# Mutations in an antibody Fv modelled against the Fyn SH2 domain

Target, the SH2 domain of human tyrosine-protein kinase Fyn (residues unprefixed): WYFGKLGRKDAERQLLSFGNPRGTFLIRESETTKGAYSLSIRDWDDMKGDHVKHYKIRKLDNGGYYITTRAQFETLQQLVQHYSERAAGLCCRLVVPC

Starting Fv (heavy chain H:, light chain L:, each numbered sequentially): VH: EVQLVESGAEVKKPGSSVKVSCMASGGNFRSSTTSWVRQAPGQGLEWMGGIFGYDGSANYAQKFQGRVTITADASTSTVYMELSSLRSEDTAVYYCARSDIPDEDYGPGDTLAVWGQGTTVTVSS VL: QSALTQPASLSGSPGQSITISCSGSSSDIGRFDLVSWYQQHPGKAPKLIIYDVSKRPSGVSDRLSGSKSGTTASLTISGLQAEDEADYYCSSAASGGRYVFGGGTKLTVL

Predicted complex (target, then binder):
Amino acid sequence: WYFGKLGRKDAERQLLSFGNPRGTFLIRESETTKGAYSLSIRDWDDMKGDHVKHYKIRKLDNGGYYITTRAQFETLQQLVQHYSERAAGLCCRLVVPC
Amino acid sequence: EVQLVESGAEVKKPGSSVKVSCMASGGNFRSSTTSWVRQAPGQGLEWMGGIFGYDGSANYAQKFQGRVTITADASTSTVYMELSSLRSEDTAVYYCARSDIPDEDYGPGDTLAVWGQGTTVTVSS
Amino acid sequence: QSALTQPASLSGSPGQSITISCSGSSSDIGRFDLVSWYQQHPGKAPKLIIYDVSKRPSGVSDRLSGSKSGTTASLTISGLQAEDEADYYCSSAASGGRYVFGGGTKLTVL
Repeated sequence: WYFGKLGRKDAERQLLSFGNPRGTFLIRESETTKGAYSLSIRDWDDMKGDHVKHYKIRKLDNGGYYITTRAQFETLQQLVQHYSERAAGLCCRLVVPC
Repeated sequence: EVQLVESGAEVKKPGSSVKVSCMASGGNFRSSTTSWVRQAPGQGLEWMGGIFGYDGSANYAQKFQGRVTITADASTSTVYMELSSLRSEDTAVYYCARSDIPDEDYGPGDTLAVWGQGTTVTVSS
Repeated sequence: QSALTQPASLSGSPGQSITISCSGSSSDIGRFDLVSWYQQHPGKAPKLIIYDVSKRPSGVSDRLSGSKSGTTASLTISGLQAEDEADYYCSSAASGGRYVFGGGTKLTVL
């Protein structure tokens, strides 16, 4: 699921490709914030149709990661595991890597 | 865009309860947190608590624990704050605020981007 | 008692720069980079002017900038104007979904 320096537009293009269900996701480097990552998720709803949501993954000084202060993780793998089990404020849960 | 409209002003007696509503138009209720912030006359902003739209879980500032209840009705995109055992020092403007930042998606517990107009609650005998 | 400490009042002259400090504990402000600043004019609801320590919402002047080092955040307003006269509050998202405010700073433009 890690795509490195993939840009926001390229992430949207890949996630919106045919055959990717709702909850297809990837993690990439943030274009706007050094040391941060972005979580990009394919979603669908009645108003917007298919679309991509982007969330910033921030790094703690001690090397952990978080999207919100409600949950922090030692690794990106633990973050992915957590949000695969529940959406917890994301547009939907993580279902399948892109 | 997100807009928040709060219920009208209230005058209450000490010992009673007040319930203020905050109706949202726009935004994503499930992926946002709605907070209640109050401001007594001439005083600063005071966070009372918030509710996460996804699961309806609420958390409260320690000062208000036991007196405040925050609930939500997802079908109407409305959040409620009820404050019980009112005292004169509860006289304040009560704001609701949402974490929806225009053109960005954020998880719950983010910044207070959109504010209601405020509801004045006056507690007097 | 506010969780975050701000000076109660500051003043400056038109055209000057002013900086408002905001300090707290590691758990309230130091651990996360989720500091926001709000501007409030009399009789109005607060308005978000800075989020994520240093980002400006659309429509907020680039004369306003934010920063953070350790447990201290700062709001800087350059080129002071009369309309900057207002109350300013810092805030931080803290552990467990808590949200904390500073006590507020009354800025006077003389």

All structures and outcomes described here were computed, and none was measured experimentally.

Trial 1. L:A94L enlarged a CDR-L3 residue whose backbone hydrogen-bonded to T69. The predicted effect was positive, and the mutant became the running best. Leucine kept that bond, while elsewhere H:D55 paired with R86, H:P102 packed against I67 and H:D110 against T68. Some contacts disappeared, including backbone bonds from L:D33 to Y66 and from L:G97 to T69. Since leucine added no contact of its own, it may have helped by repositioning neighboring loops.

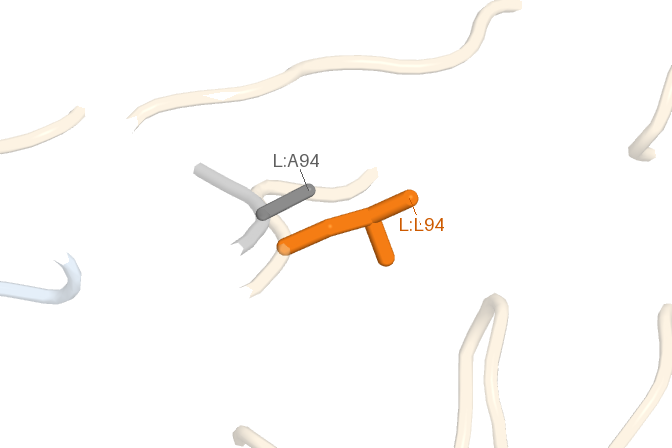
L:A94L, with the old side chain gray and the new one orange; target residues, blue in close-ups, are too distant to appear here. Here and below, any dashes link polar atoms that lie close in one sampled model; the text goes by what most predictions agree on, which may be fewer bonds.

Trial 2. H:F52Y+L:L34T altered a CDR-H2 ring that rested on R70 and A88, and a CDR-L1 leucine that grazed R58, Y66 and T69. The pair was predicted to diminish binding and was dropped. Tyrosine stayed against R70 and hydrogen-bonded to the backbone of A88 and G89, while threonine remained peripheral. The new bonds may not have repaid the cost of burying a hydroxyl, although the smaller residue at L:34 could also have been responsible.

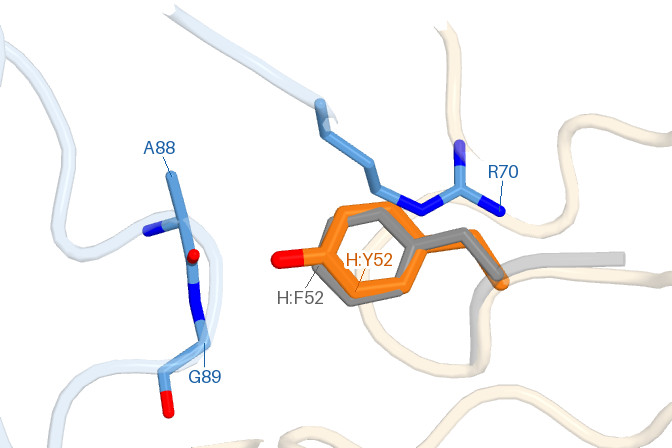
H:F52Y with target residues R70, A88 and G89.

Trial 3. L:G96L+L:G97E replaced two CDR-L3 glycines, the first bonded backbone to backbone with T69 and the second only brushing T69 and R70. Predicted binding was essentially unchanged, so the running best stood. L:L96 kept its bond, and L:E97 gained a backbone bond to T69 and a salt bridge with R70. Lost packing of H:P102 on I67 and H:D103 on Y55 may have offset these gains.

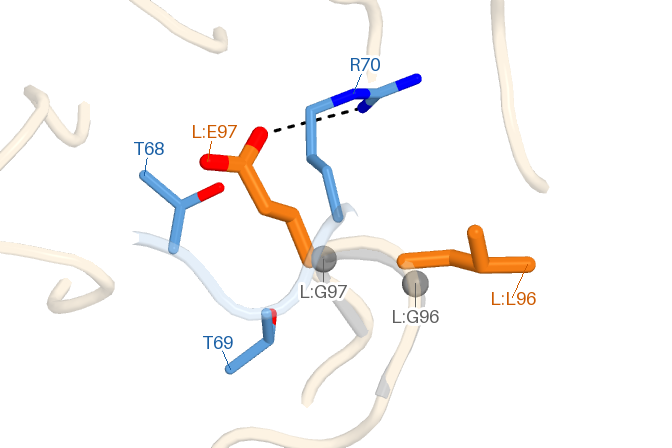
L:G96L+L:G97E with target residues T68, T69 and R70.

Trial 4. H:T33S removed a methyl group from a CDR-H1 residue in marginal contact with R70. The predicted effect was neutral, and the mutation was set aside. Serine hydrogen-bonded to R70, but the H:D55–R86 salt bridge and the packing of H:D103 on Y55 were lost, suggesting an even trade.

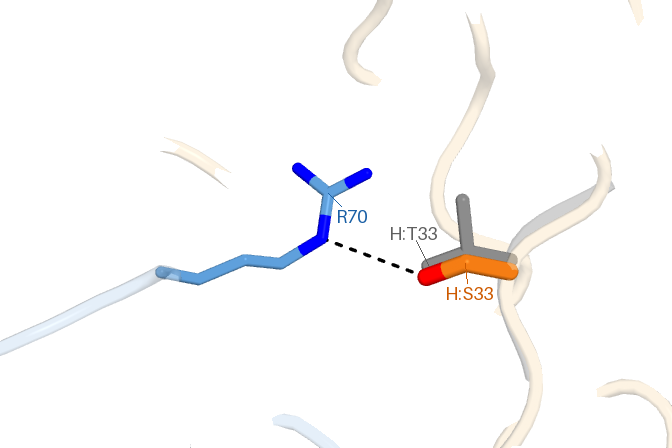
H:T33S with target residue R70.

Trial 5. L:D33E+L:L94I changed a CDR-L1 aspartate lying near the like-charged D61, and the leucine whose backbone bonded to T69. Predicted binding stayed about level, and neither mutation was kept. Glutamate no longer sat close to D61 but made only glancing contact with R58 and Y66, and H:I101 lost its packing on L90. Isoleucine preserved the T69 bond, as expected of a main-chain interaction.

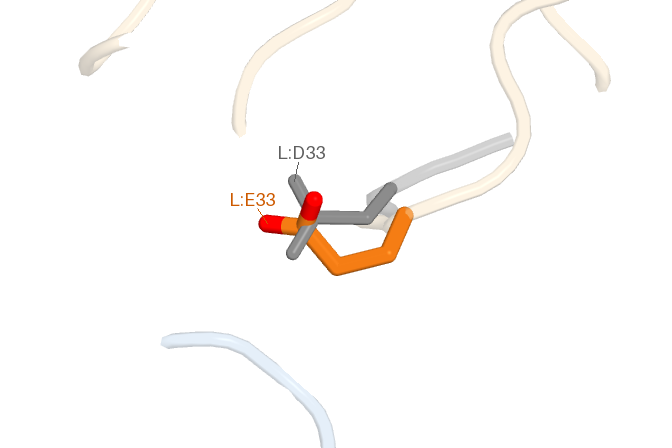
L:D33E, with no target residue near enough to be drawn.

Trial 6. H:D55E lengthened the CDR-H2 side chain that formed a salt bridge with R86. The predicted effect was negative, and aspartate was retained. Glutamate found no stable partner and the pose shifted, taking H:Y54 off A87 and A88 and bringing H:R30 near the like-charged R22. Because trial 4 had lost the same salt bridge without penalty, the wider displacement was the likelier cause.

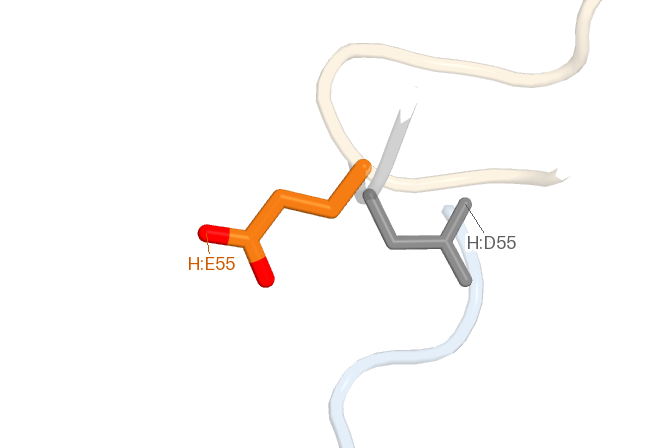
H:D55E, with the earlier binder superimposed on the new pose and no target residue within drawing range.

Trial 7. L:D52E extended a CDR-L2 aspartate that was salt-bridged to R58. This made little difference to predicted binding and was not adopted. Glutamate scarcely reached R58, but H:D110 formed a salt bridge with that arginine and H:P102 packed against it, which probably compensated.

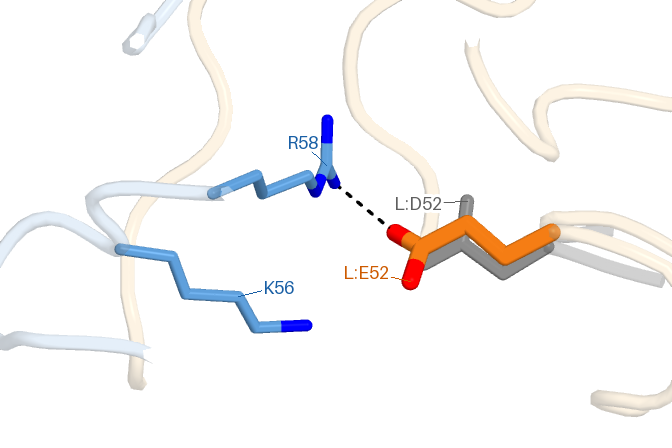
L:D52E with target residues K56 and R58.

Trial 8. H:R30A+H:P108K replaced a CDR-H1 arginine that skimmed G89 and a CDR-H3 proline with no lasting target contact. Together they were predicted to boost binding, and both entered the running best. Alanine remained marginal, whereas the backbone of H:K108 hydrogen-bonded to R58. H:P102 also gained a main-chain bond with K56, H:D110 a hydrogen bond to T69, and H:F52 packing on G89. Removing a proline may have let CDR-H3 settle against the target strand, but neither mutation was tested alone.

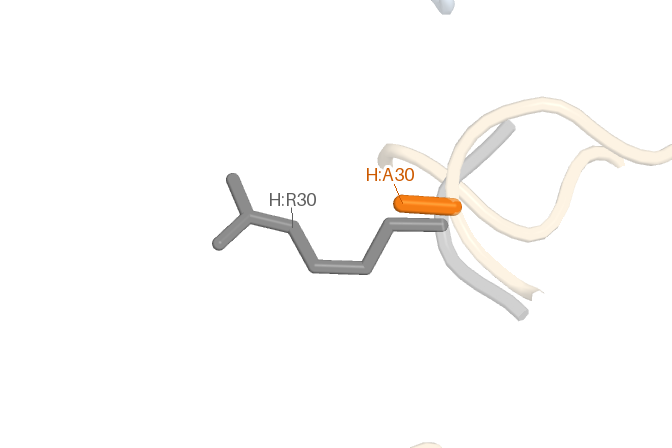
H:R30A, with no target residue close enough to be shown.

Trial 9. L:G96N added a polar side chain at the CDR-L3 glycine that shared a backbone bond with T69. The predicted effect was negligible, and glycine stayed. Asparagine made the same bond, as leucine had in trial 3, so the side chain here appeared to matter little.

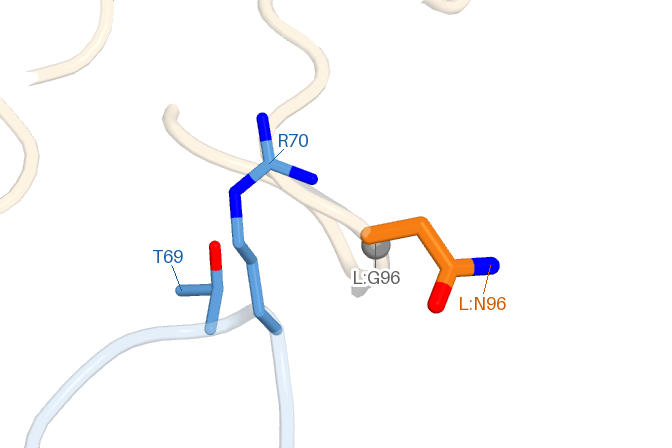
L:G96N with target residues T69 and R70.

Trial 10. H:F52Y+H:E104K modified the ring lying on R70, A88 and G89 and reversed a charge in CDR-H3. H:E104 had formed salt bridges with R8 and R28, hydrogen-bonded to S38, and both packed against H54 and bonded to its backbone. The predicted effect was strongly negative, and the pair was discarded. Lysine held none of these contacts, H:I101 left I67 and L90, and H:P102 lost its bond with K56. Tyrosine still lay on R70 and bonded to the backbone of A88. A positive charge facing arginines was the most plausible cause, though H:F52Y, also present in trial 2, may have contributed.

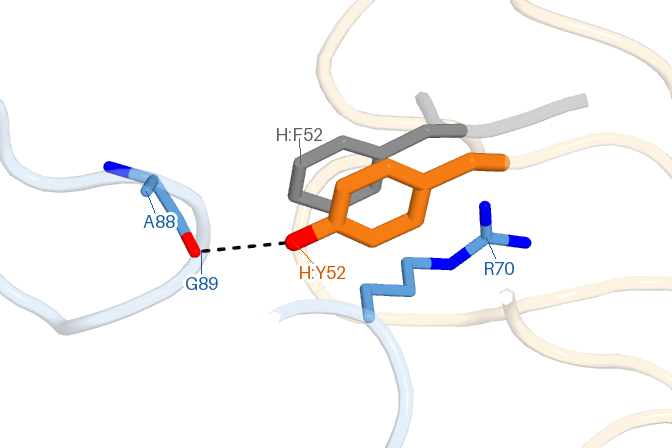
H:F52Y with target residues R70, A88 and G89.

Trial 11. H:S31D introduced a charge at a CDR-H1 serine that packed against G89. It was predicted to diminish binding and was not carried forward. Aspartate touched G89 just as serine had, so the contacts did not explain the result. Partial burial of a carboxylate without a positive partner was one possibility.

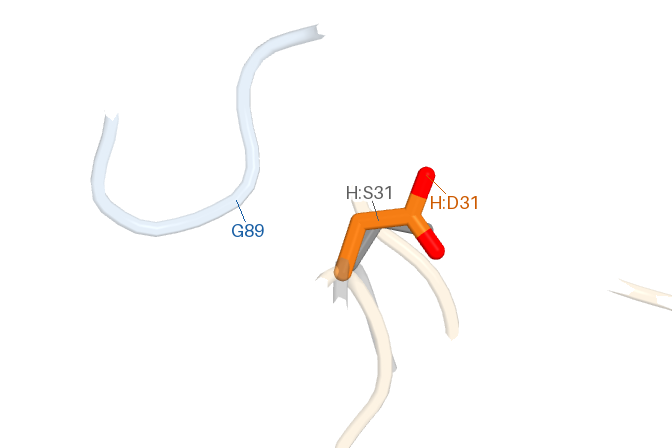
H:S31D with target residue G89.

Trial 12. L:D33N+L:D52W removed two acidic side chains, one close to D61 and the other paired with R58. Predicted binding hardly moved, leaving the running best in place. Asparagine removed the like-charge pairing with D61, tryptophan packed against K56 and R58, and L:K55 no longer lay near K56. As in trial 7, H:D110 took over the salt bridge to R58, suggesting that this arginine could accept either acidic partner.

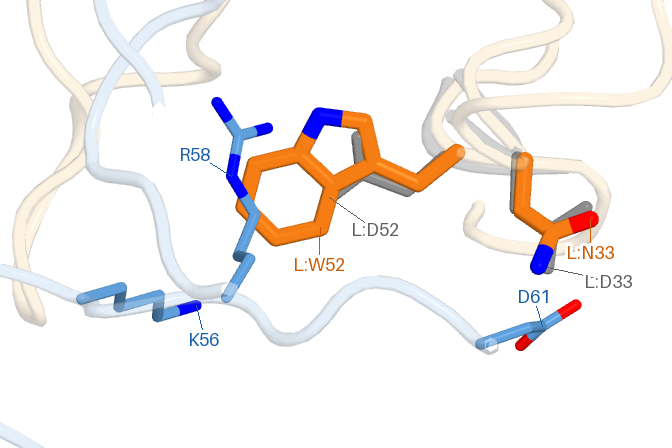
L:D33N+L:D52W with target residues K56, R58 and D61.

Trial 13. H:T33S+H:A113D changed the CDR-H1 threonine, which by then hydrogen-bonded to R70, and a CDR-H3 alanine without steady target contact. The predicted effect was positive, and the double mutant became the running best. Serine kept the R70 bond and aspartate made no steady contact, so the contacts offered no explanation. The neutral result for H:T33S in trial 4 hinted at an indirect role for H:A113D, but that trial used an earlier background.

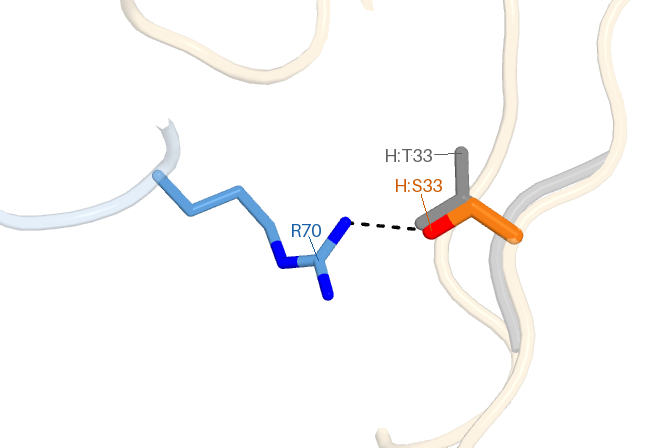
H:T33S with target residue R70.

Trial 14. H:P102L replaced a CDR-H3 proline that packed against I67 and shared a backbone bond with K56. The model predicted diminished binding, and proline was kept. Leucine packed against K56 but lost both original interactions, and the bond from H:K108 to R58 also disappeared. The rigid proline ring had probably held the loop in register with the target strand.

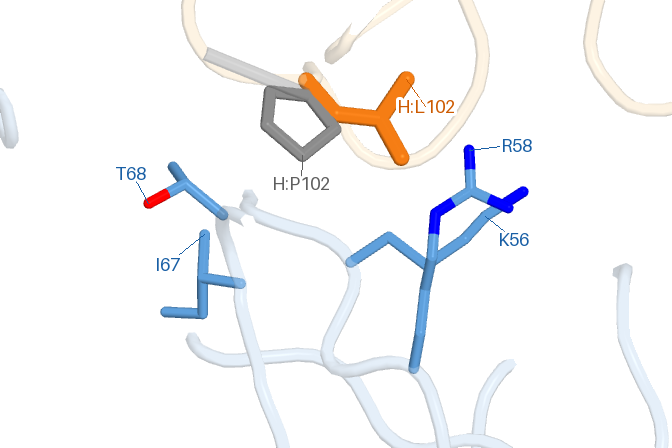
H:P102L with target residues K56, R58, I67 and T68.

Trial 15. L:F32Y added a hydroxyl to the CDR-L1 ring nestled against L60, Y66, T69 and Q72. The predicted effect was neutral, and the mutation was not retained. Tyrosine preserved the packing and added a hydrogen bond to Q72, which perhaps only replaced bonds to water.

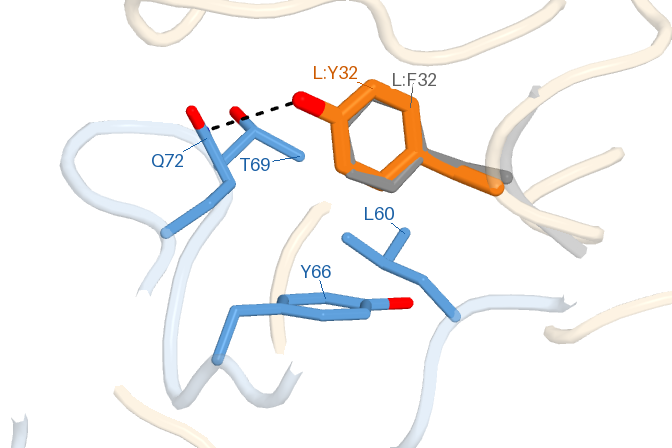
L:F32Y with target residues L60, Y66, T69 and Q72.

The best design overall came from trial 13 and carried H:R30A+H:T33S+H:P108K+H:A113D+L:A94L. It was predicted to bind far better than the starting Fv, with a confidently modelled interface.

Final Fv: VH: EVQLVESGAEVKKPGSSVKVSCMASGGNFASSSTSWVRQAPGQGLEWMGGIFGYDGSANYAQKFQGRVTITADASTSTVYMELSSLRSEDTAVYYCARSDIPDEDYGKGDTLDVWGQGTTVTVSS VL: QSALTQPASLSGSPGQSITISCSGSSSDIGRFDLVSWYQQHPGKAPKLIIYDVSKRPSGVSDRLSGSKSGTTASLTISGLQAEDEADYYCSSALSGGRYVFGGGTKLTVL

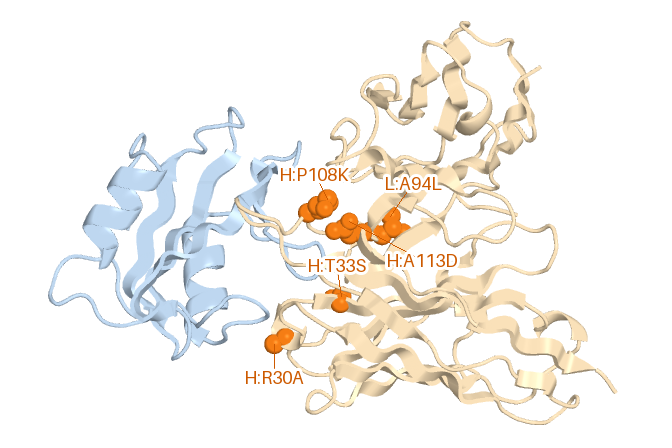
The final complex, with the target pale blue, the binder pale orange and side chains differing from the start shown as orange spheres.

For this target, the predictions favored an acidic stretch in CDR-H3, with H:E104 engaging R8, R28, S38 and H54, H:D103 pairing with K53, and H:D105 with R8. Beside it, they favored a hydrophobic H:I101 against Y55, I67 and L90, proline at H:102, and backbone bonds to K56 and R58. Aromatic rings covered the flanking surfaces: H:F52 and H:Y54 at R70 and A87–G89, and phenylalanine or tyrosine at L:32 against L60 and Y66. A small hydroxyl residue at H:33 suited R70. T69 was held by H:D110 and the CDR-L3 backbone, where leucine was preferred to alanine at L:94 and L:96 was tolerant, as was L:52 beside R58.

The predictions disfavored aspartate at H:31, glutamate at H:55, leucine at H:102 and, most strongly, the pair that put lysine at H:104. Tyrosine at H:52 remained suspect, although it was never tested alone. Extra polar contacts at the periphery often brought no predicted gain, whereas the improvements came with mutations whose side chains added little direct contact and may instead have shaped the loops.